Side-chain variants of a minibinder against a minor tail protein

Exposed β-strands pose a two-part chemical problem: a binder must satisfy their backbone hydrogen-bonding groups while fitting its side chains to the surface around them. At this site on the target, a minor tail protein, that surface mixed nonpolar residues with acidic and basic ones. All structures and binding outcomes described here were predicted by computation, and none was measured in an experiment.

Target sequence, possibly a single domain of the protein: MAGATDAFKLAIVTAIGQQGALISLHSTDPGTTGANEISGGSYARKTTTWGAAAIISGGADNGKARIVGSTQQFNVPGGVAVNFYSVRKADGTFLYSRPLTPGATLNGDGVIDVTPEHIYDLSA

Starting binder of 94 residues: GEIEVFDPKKIYGKENITVSGKEQLKVIYLKEKEGYVFVWKDGSVAVLKKDGTLSIGPPSDDPKESLKRFVKNEVTKEELEEIIKLVEEILKKL

Here is the predicted structure of the unmutated complex.
């Protein structure tokens, strides 16, 4: 079975985390430009702190490298769909996005906690 | 079995959330914290807390890790272990 060393996988996922830590929320697919960011009320982008990369032990992701960002609380206006988050450089430059599972629409103003995460696997 | 499948809007007082249209399996009520753990067929989980905060994250093949992150500070270690066992049992049946 082809693969990569733990050290390589850890280095790659660490480098992904180092690219940026500014998180935005999006109603639909941000594409490659960071489109469809939500707005209104007290919504503001939040900065996560990436933890140390680790190799996953057990489960379907066994052997993959993971980096997890600190949970960020977002104020979200009611009626606004939240289906993706994006990671950005500190200056706001869009880098990439991940779907939120599940997505949600709050019926009134509220708070959504998001814990960002990236899993890297070279076996695909 | 004291686990019921709910429409999330019916559970949250002023219907403060609408969760994406996935087929929902079960809802676990966290009596001490008055919160709800939602579980979907694809292994996704979300937590609705008493104060209306909704905890969600990116796709994961491992709902136990999502639960550890989402409810860890809301329940005791023993309650977390019990919730994990319930979720595992729910997913095995479907």
């Amino acid at each position: 079975m082809a693969g990569a060393t733990d050290a390589f996988k850890l280095a790659i996922v660490t480098a992904i985390g180092q690219q940026g830590a500014l998180i935005s929320l999006h109603s639909t697919d941000p594409g490659t430009t960071g489109a469809n960011e939500i707005s209104g009320g007290s919504y503001a982008r939040k900065t996560t702190t990436w933890g140390a990369a680790a190799i996953i032990s057990g489960g379907a992701d066994n052997g993959k490298a993971r980096i997890v960002g600190s949970t960020q609380q977002f104020n979200v206006p009611g009626g606004v769909a939240v289906n993706f988050y994006s990671v950005r450089k500190a200056d706001g430059t869009f880098l990439y996005s991940r779907p939120l599972t599940p997505g949600a629409t709050l019926n009134g103003d509220g708070v959504i906690d998001v814990t960002p995460e990236h899993i890297y696997d070279l076996s695909a | 079995g004291e686990i019921e499948v709910f429409d999330p809007k019916k559970i949250y007082g002023k219907e403060n959330i609408t969760v994406s249209g996935k087929e929902q399996l079960k809802v676990i009520y966290l009596k001490e914290k008055e919160g709800y753990v939602f579980v979907w067929k694809d292994g996704s989980v979300a937590v609705l807390k008493k104060d209306g905060t909704l905890s969600i994250g990116p796709p994961s093949d491992d709902p136990k890790e999502s639960l550890k992150r989402f409810v860890k500070n809301e329940v005791t270690k023993e309650e977390l272990e019990e919730i994990i066992k319930l979720v595992e049992e729910i997913l095995k049946k479907l």

In the starting model, binder strand 2 paired with the target backbone between G103 and N107, and binder strand 6 paired with target V111 and D113. Binder V19, W40, A46 and I56 gathered around target P102. Each variant was made from, and compared with, the best design up to that point, called the parent. Mutations always refer to the binder.

I56V left predicted affinity about the same and was not kept. In strand 6, valine preserved the backbone hydrogen bond to target D113 and the packing against target L100 and P102, but, being one carbon smaller, no longer reached target I112. Some contacts elsewhere also lapsed, including the salt bridge from binder E65 to target R66, at no evident cost.

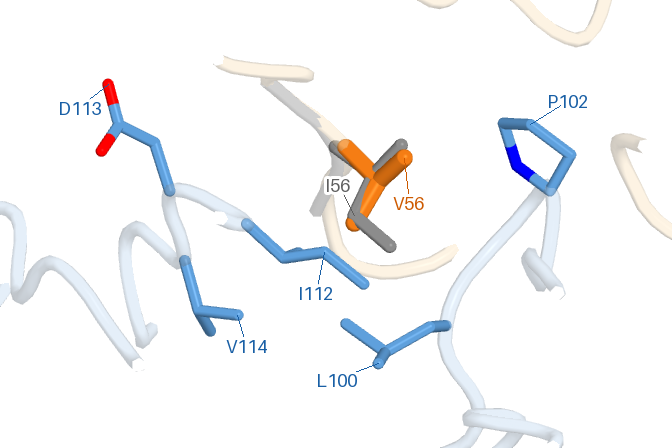
I56V near target L100, P102 and I112, with the old side chain gray, the new one orange and target residues blue. These views use one predicted model apiece and draw its polar contacts as dashes; the text counts only contacts that most of the models share.

With I17F+L54S+P58I, predicted affinity fell. In the parent, I17 of strand 2 lay against target L106, L54 paired through its backbone with target V111 and D113, and loop residue P58 rested on target Y85, R98 and E117. The variant could not be placed reliably on the target. Serine favors strands less than leucine does and may have loosened strand 6, but no single mutation could be blamed.

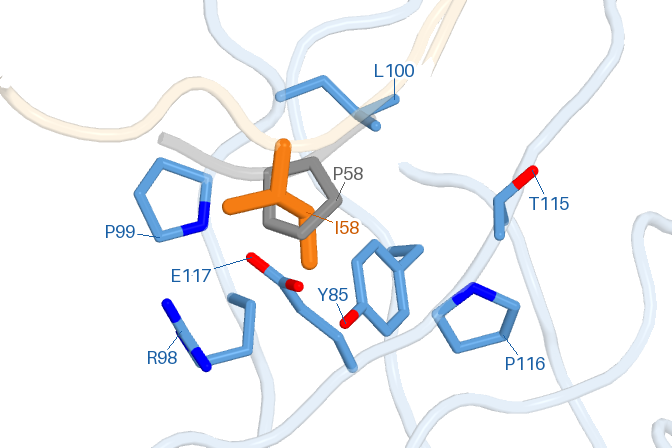
P58I with target Y85, R98 and E117.

E15N+W40I+E65W was also computed to be unfavorable. Binder E15, in a loop, had only grazed target N107, whereas W40 in strand 4 had covered target P102 and E65 in helix 1 had paired with the charge of target R66. The new binding geometry was uncertain, so loss of the aromatic ring at position 40 and loss of the salt bridge both remained possible causes.

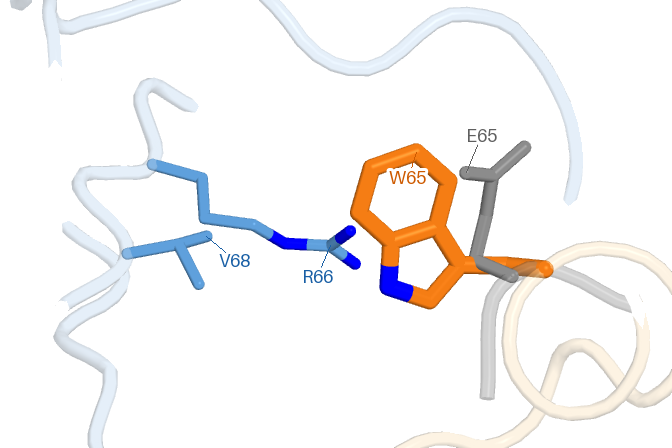
E65W beside target R66 and V68.

P58Y made little difference to predicted binding, and the parent was retained. Tyrosine kept the contact with target E117 but gave up those that proline had made with target Y85 and R98. The hydrogen bond from binder S55 to target D113 disappeared too. The contacts did not explain why these losses were tolerated.

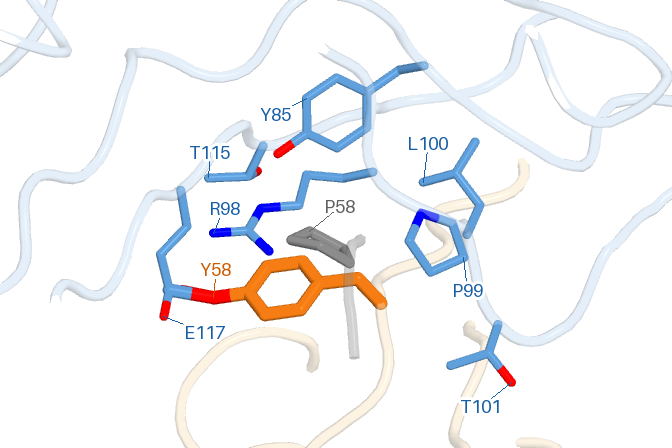
P58Y among target Y85, R98 and E117.

Predicted affinity held steady with K14H+D61N+E65Q, which was not carried forward. Binder position 14 made no persistent target contact as either residue. Binder N61 still touched target A60 but no longer brought a negative charge near target D61, while Q65 stayed against target R66 without the salt bridge. Relief of a repulsion may have offset the loss of an attraction.

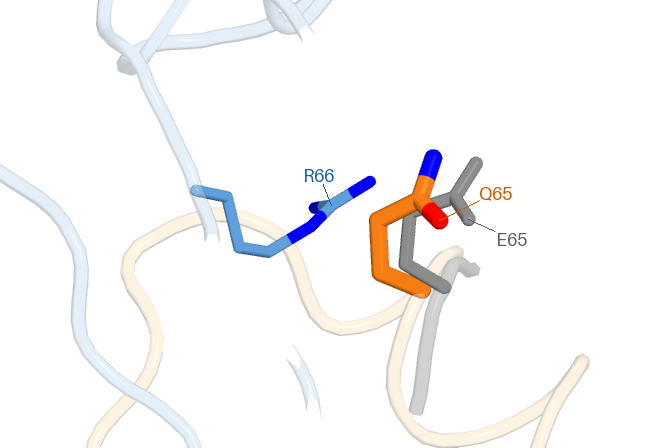
E65Q next to target R66.

R69T was predicted to strengthen binding, and this variant became the parent. The arginine, in helix 1, had touched target R66, V68 and T115 and formed a salt bridge with target E117, but it also held its positive charge close to that of target R66. Threonine kept only the contact with target T115. Removing the repulsion was apparently worth more than the salt bridge and packing that went with it.

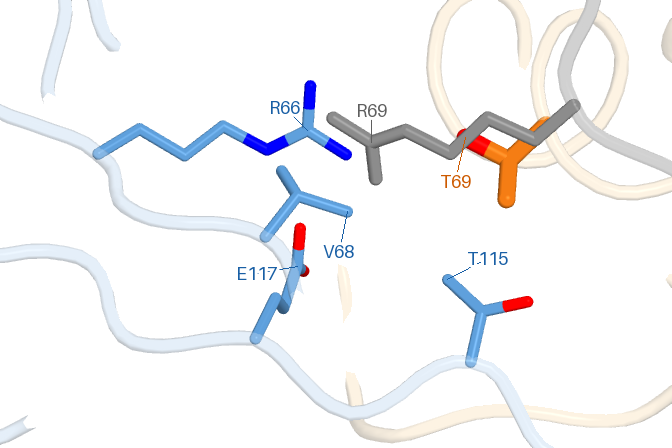
R69T with target R66, V68, T115 and E117.

Predicted affinity fell sharply with N16H+K49Y+S55N. Binder N16 had only brushed the target around N107, but K49 in strand 5 and S55 in strand 6 had both engaged target D113, through a salt bridge and a hydrogen bond respectively. No dependable complex emerged for the variant. Tyrosine cannot replace the positive charge of lysine, a plausible cost, although its share was not separated from the others.

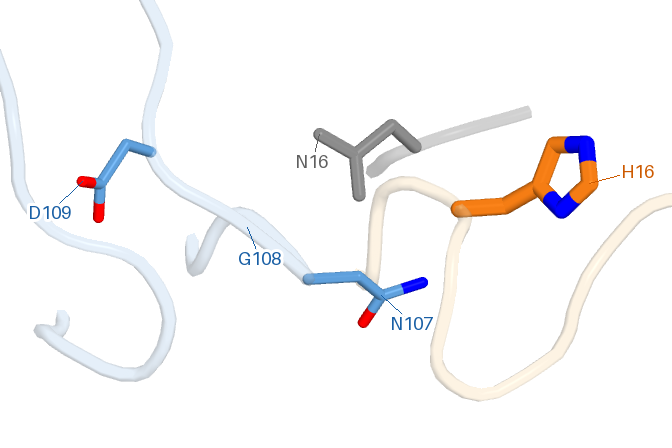
N16H near target N107, G108 and D109.

T18I+A46S+S55M was computed to be strongly unfavorable. In the parent, T18 in strand 2 had hydrogen-bonded to target N107 and to the backbone of target T105, A46 in strand 5 had sat against target P102, and S55 had bonded to target D113. The mutations removed two hydroxyl groups from polar contacts and put one into a nonpolar contact. Any of these could have mattered, and the variant's placement was too uncertain to decide.

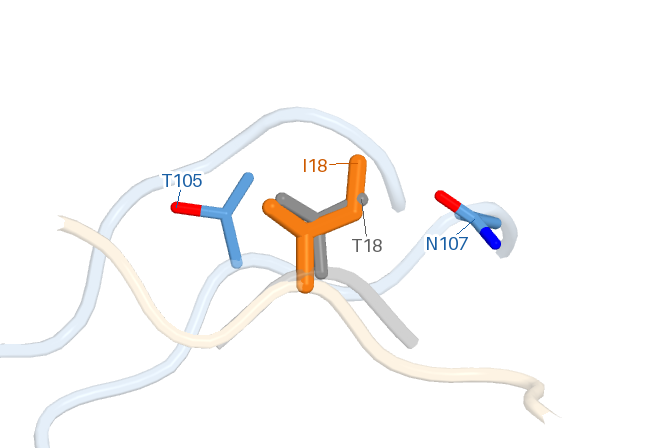
T18I beside target T105 and N107.

The modelled interface improved with V19L, which was carried forward. In the parent, this strand 2 valine made only glancing contact with target G103 and A104. Leucine settled against target P102 and A104, suggesting that its longer side chain filled nonpolar space that valine had left open.

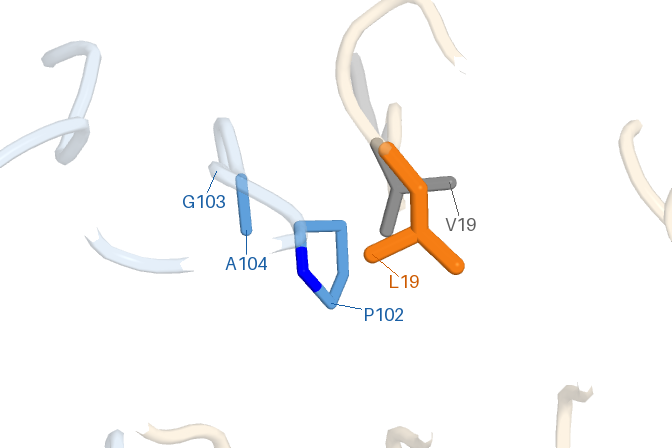
V19L with target P102, G103 and A104.

N16L+T18S decreased predicted affinity. Binder S18 preserved the strand pairing with target T105. Binder L16 still made a hydrogen bond involving backbone to target N107, but lost asparagine's packing and backbone-to-backbone pairing there, and a new bond from binder E15 to the same residue did not compensate. The entry to strand 2 may have fitted less well, though neither mutation was tested alone.

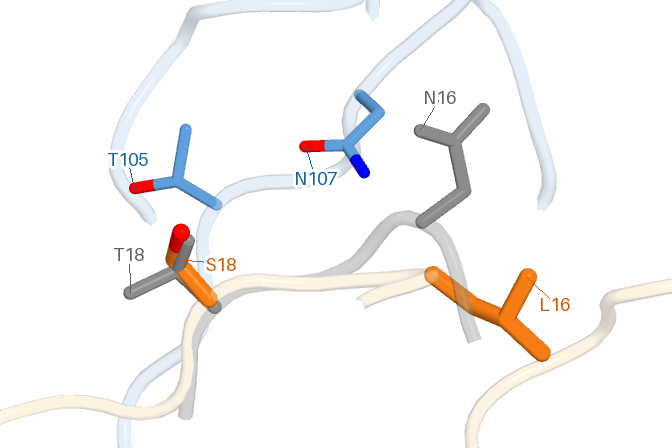
N16L and T18S alongside target T105 and N107.

A46G+I56V+E65F was predicted to weaken binding greatly. The mutations trimmed two side chains that had met target P102 and removed the charge that had paired with target R66, and no trustworthy arrangement of the chains was obtained. Because I56V alone had been tolerated earlier, suspicion fell on A46G, on E65F, or on thinning the packing around the proline in two places at once.

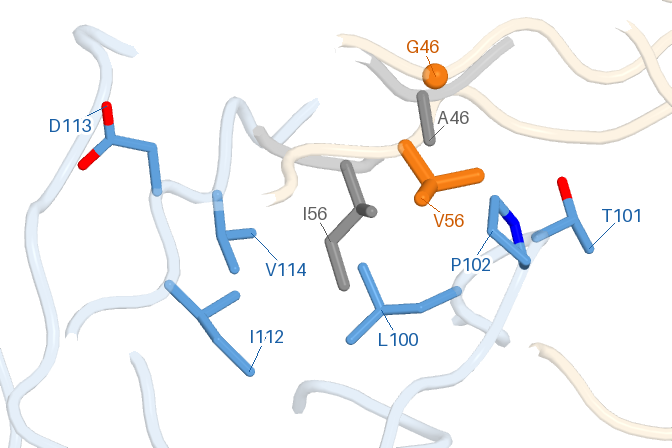
A46G and I56V near target L100, P102 and I112, with the variant laid onto the parent's pose.

Predicted affinity rose with D61S+T69A, giving a new parent. Binder D61, in a loop, had leaned on target A60 with its carboxylate close to that of target D61. Serine replaced this pairing of like charges with a hydrogen bond to the target aspartate. Binder A69 touched target T115 as threonine had, so position 61 seemed the likelier source of the gain.

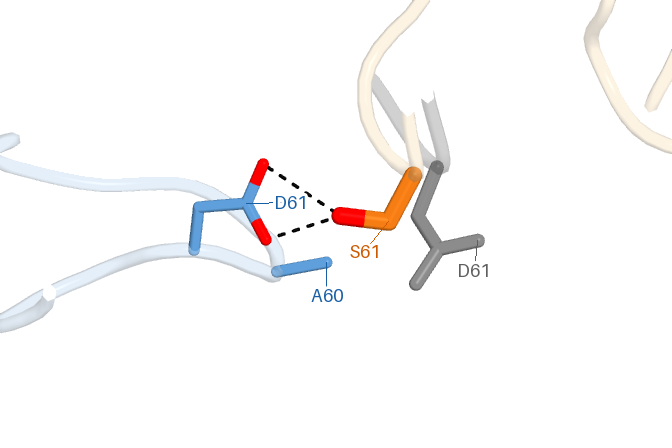
D61S facing target A60 and D61.

The reversion S61D lowered predicted affinity. Aspartate lay against target A60 and D61, but the hydrogen bond was gone and the two negative charges were neighbors again. Since binder A69 stayed in place, this variant isolated the advantage of serine over aspartate at position 61.

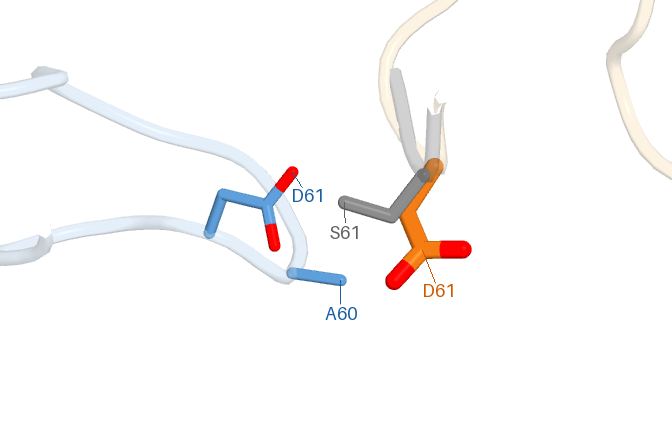
S61D facing target A60 and D61.

With L19I, the modelled interface deteriorated. Isoleucine still met target P102 but lost target A104. The two isomers are equal in size, which pointed to shape: isoleucine, like valine, branches next to the backbone, whereas leucine branches one carbon farther out and could apparently span both target residues.

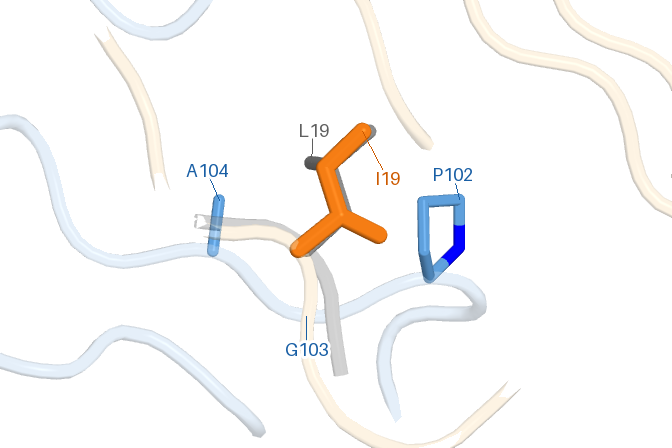
L19I with target P102, G103 and A104.

E15L+A69T produced a large decrease in predicted affinity. In the parent, E15 had scarcely reached target N107 and A69 had rested on target T115. The variant had no well-defined position on the target, and these modest contacts did not account for so large an effect.

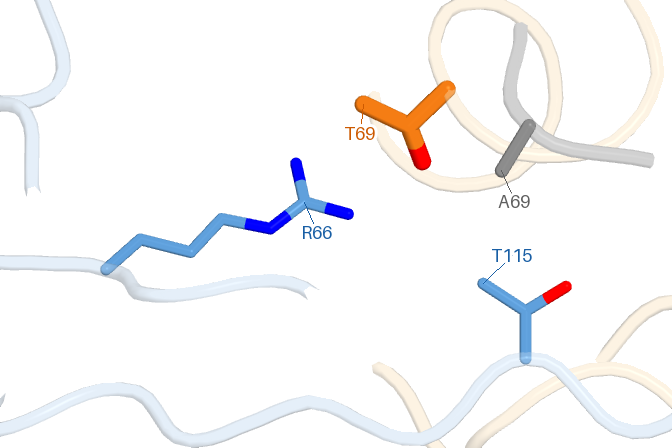
A69T near target R66 and T115, with the variant laid onto the parent's pose.

A46W was computed to be highly unfavorable. Alanine had placed its methyl group directly against target P102, in a cluster shared with binder L19, W40 and I56. The variant gave no reliable bound structure, but an indole ring was probably too large for this space and kept the chains from closing together.

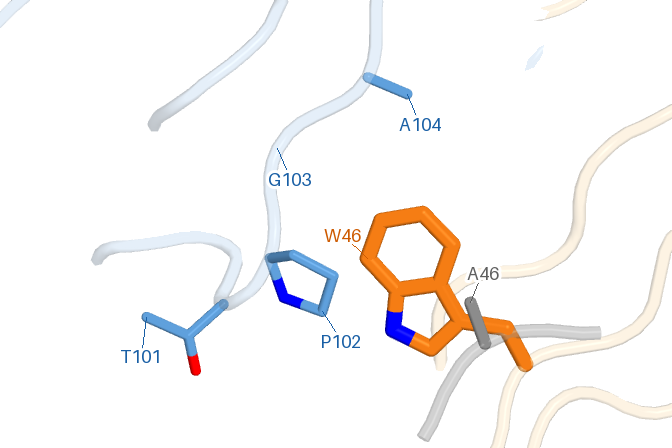
A46W beside target T101, P102, G103 and A104.

A69T alone left predicted affinity essentially unchanged, and the parent stood. Both alanine and threonine lay against target T115, so either small, uncharged residue seemed to serve. This supported crediting the earlier gain from D61S+T69A to the serine.

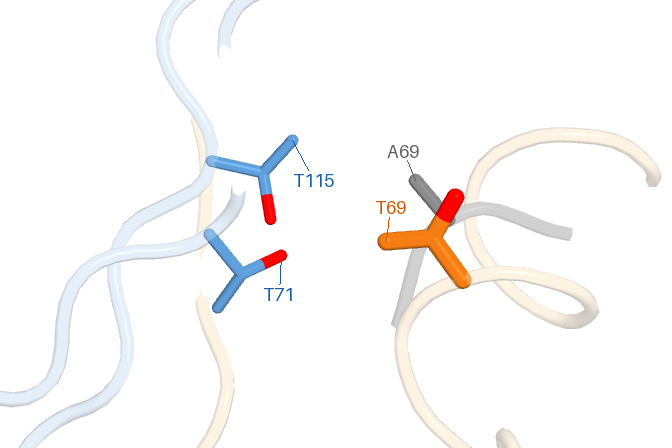
A69T with target T71 and T115.

Predicted affinity increased with E15L+G35I+A69T, and all three mutations were kept. Binder L15 only skimmed target N107, T69 stayed on target T115, and position 35 in strand 4 had no lasting target contact before or after. Binder S55 lost its hydrogen bond to target D113, and binder E65 its packing on target R66. Only G35I distinguished this variant from the much poorer E15L+A69T. Isoleucine suits a strand better than glycine and may have steadied the binder's fold, but the interface contacts offered no explanation.

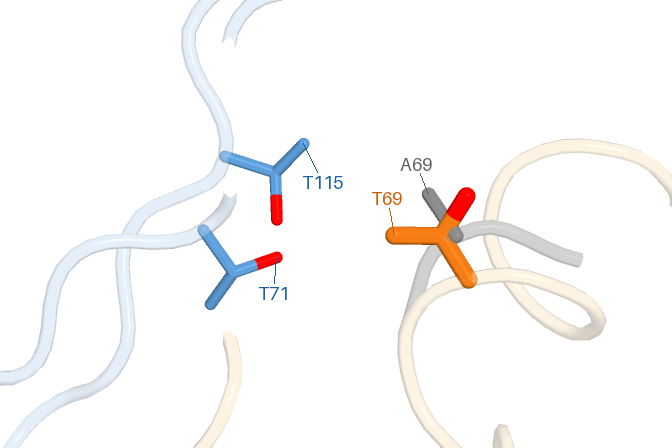
A69T beside target T71 and T115.

S20D was predicted to weaken binding severely. In strand 2, serine had nestled against target G103, pairing with it backbone to backbone and making a further hydrogen bond to its main chain. Aspartate held no stable target contact, and neighboring binder L19 lost its packing on target P102. A larger, charged side chain probably could not fit so near the target backbone.

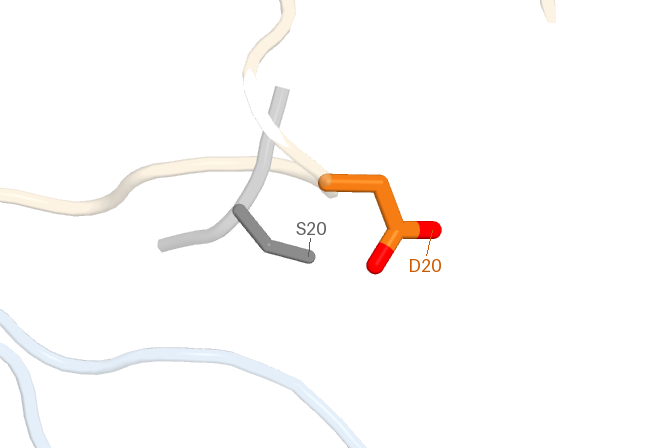
S20D, with the parent binder laid onto the variant's pose.

The best design overall was the starting binder with E15L+V19L+G35I+D61S+R69T. Its predicted binding was far better than that of the start, and its interface was modelled with confidence.

Its sequence: GEIEVFDPKKIYGKLNITLSGKEQLKVIYLKEKEIYVFVWKDGSVAVLKKDGTLSIGPPSSDPKESLKTFVKNEVTKEELEEIIKLVEEILKKL

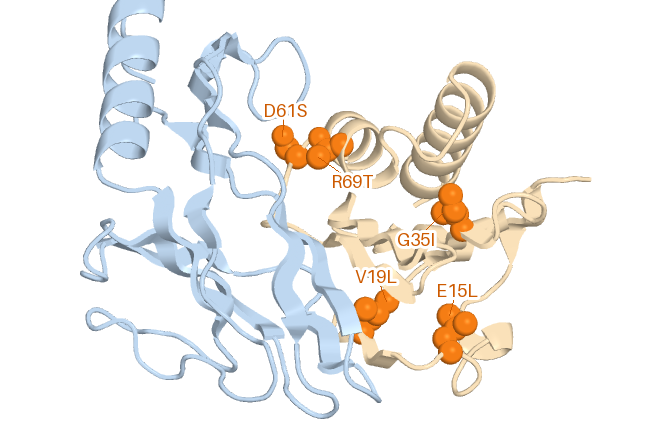
The whole final complex, with the target pale blue, the binder pale orange and side chains that differ from the start as orange spheres.

Taken together, the predictions favored a binder that paired strand 2 with target G103, T105 and N107, paired strand 6 with target V111 and D113, and enclosed target P102 in closely fitted nonpolar side chains. That enclosure was best served by leucine at binder position 19, rather than valine or isoleucine, and by a small alanine at 46, alongside W40 and I56, where valine alone was tolerated. Serine was preferred to aspartate at binder position 20, against the target backbone, and at 61, opposite a target carboxylate. Binder position 69 favored a small neutral residue, alanine or threonine. Binder N16, I17, T18, W40, K49, L54 and S55 were changed only in combinations, all computed to be unfavorable, so the case for keeping each was less direct. Isoleucine at binder position 35 helped in the one background tested, without steadily touching the target. The predictions argued against bulk at binder position 46, aspartate at 20, and like charges beside target D61 or R66, even when the charged residue made a salt bridge elsewhere.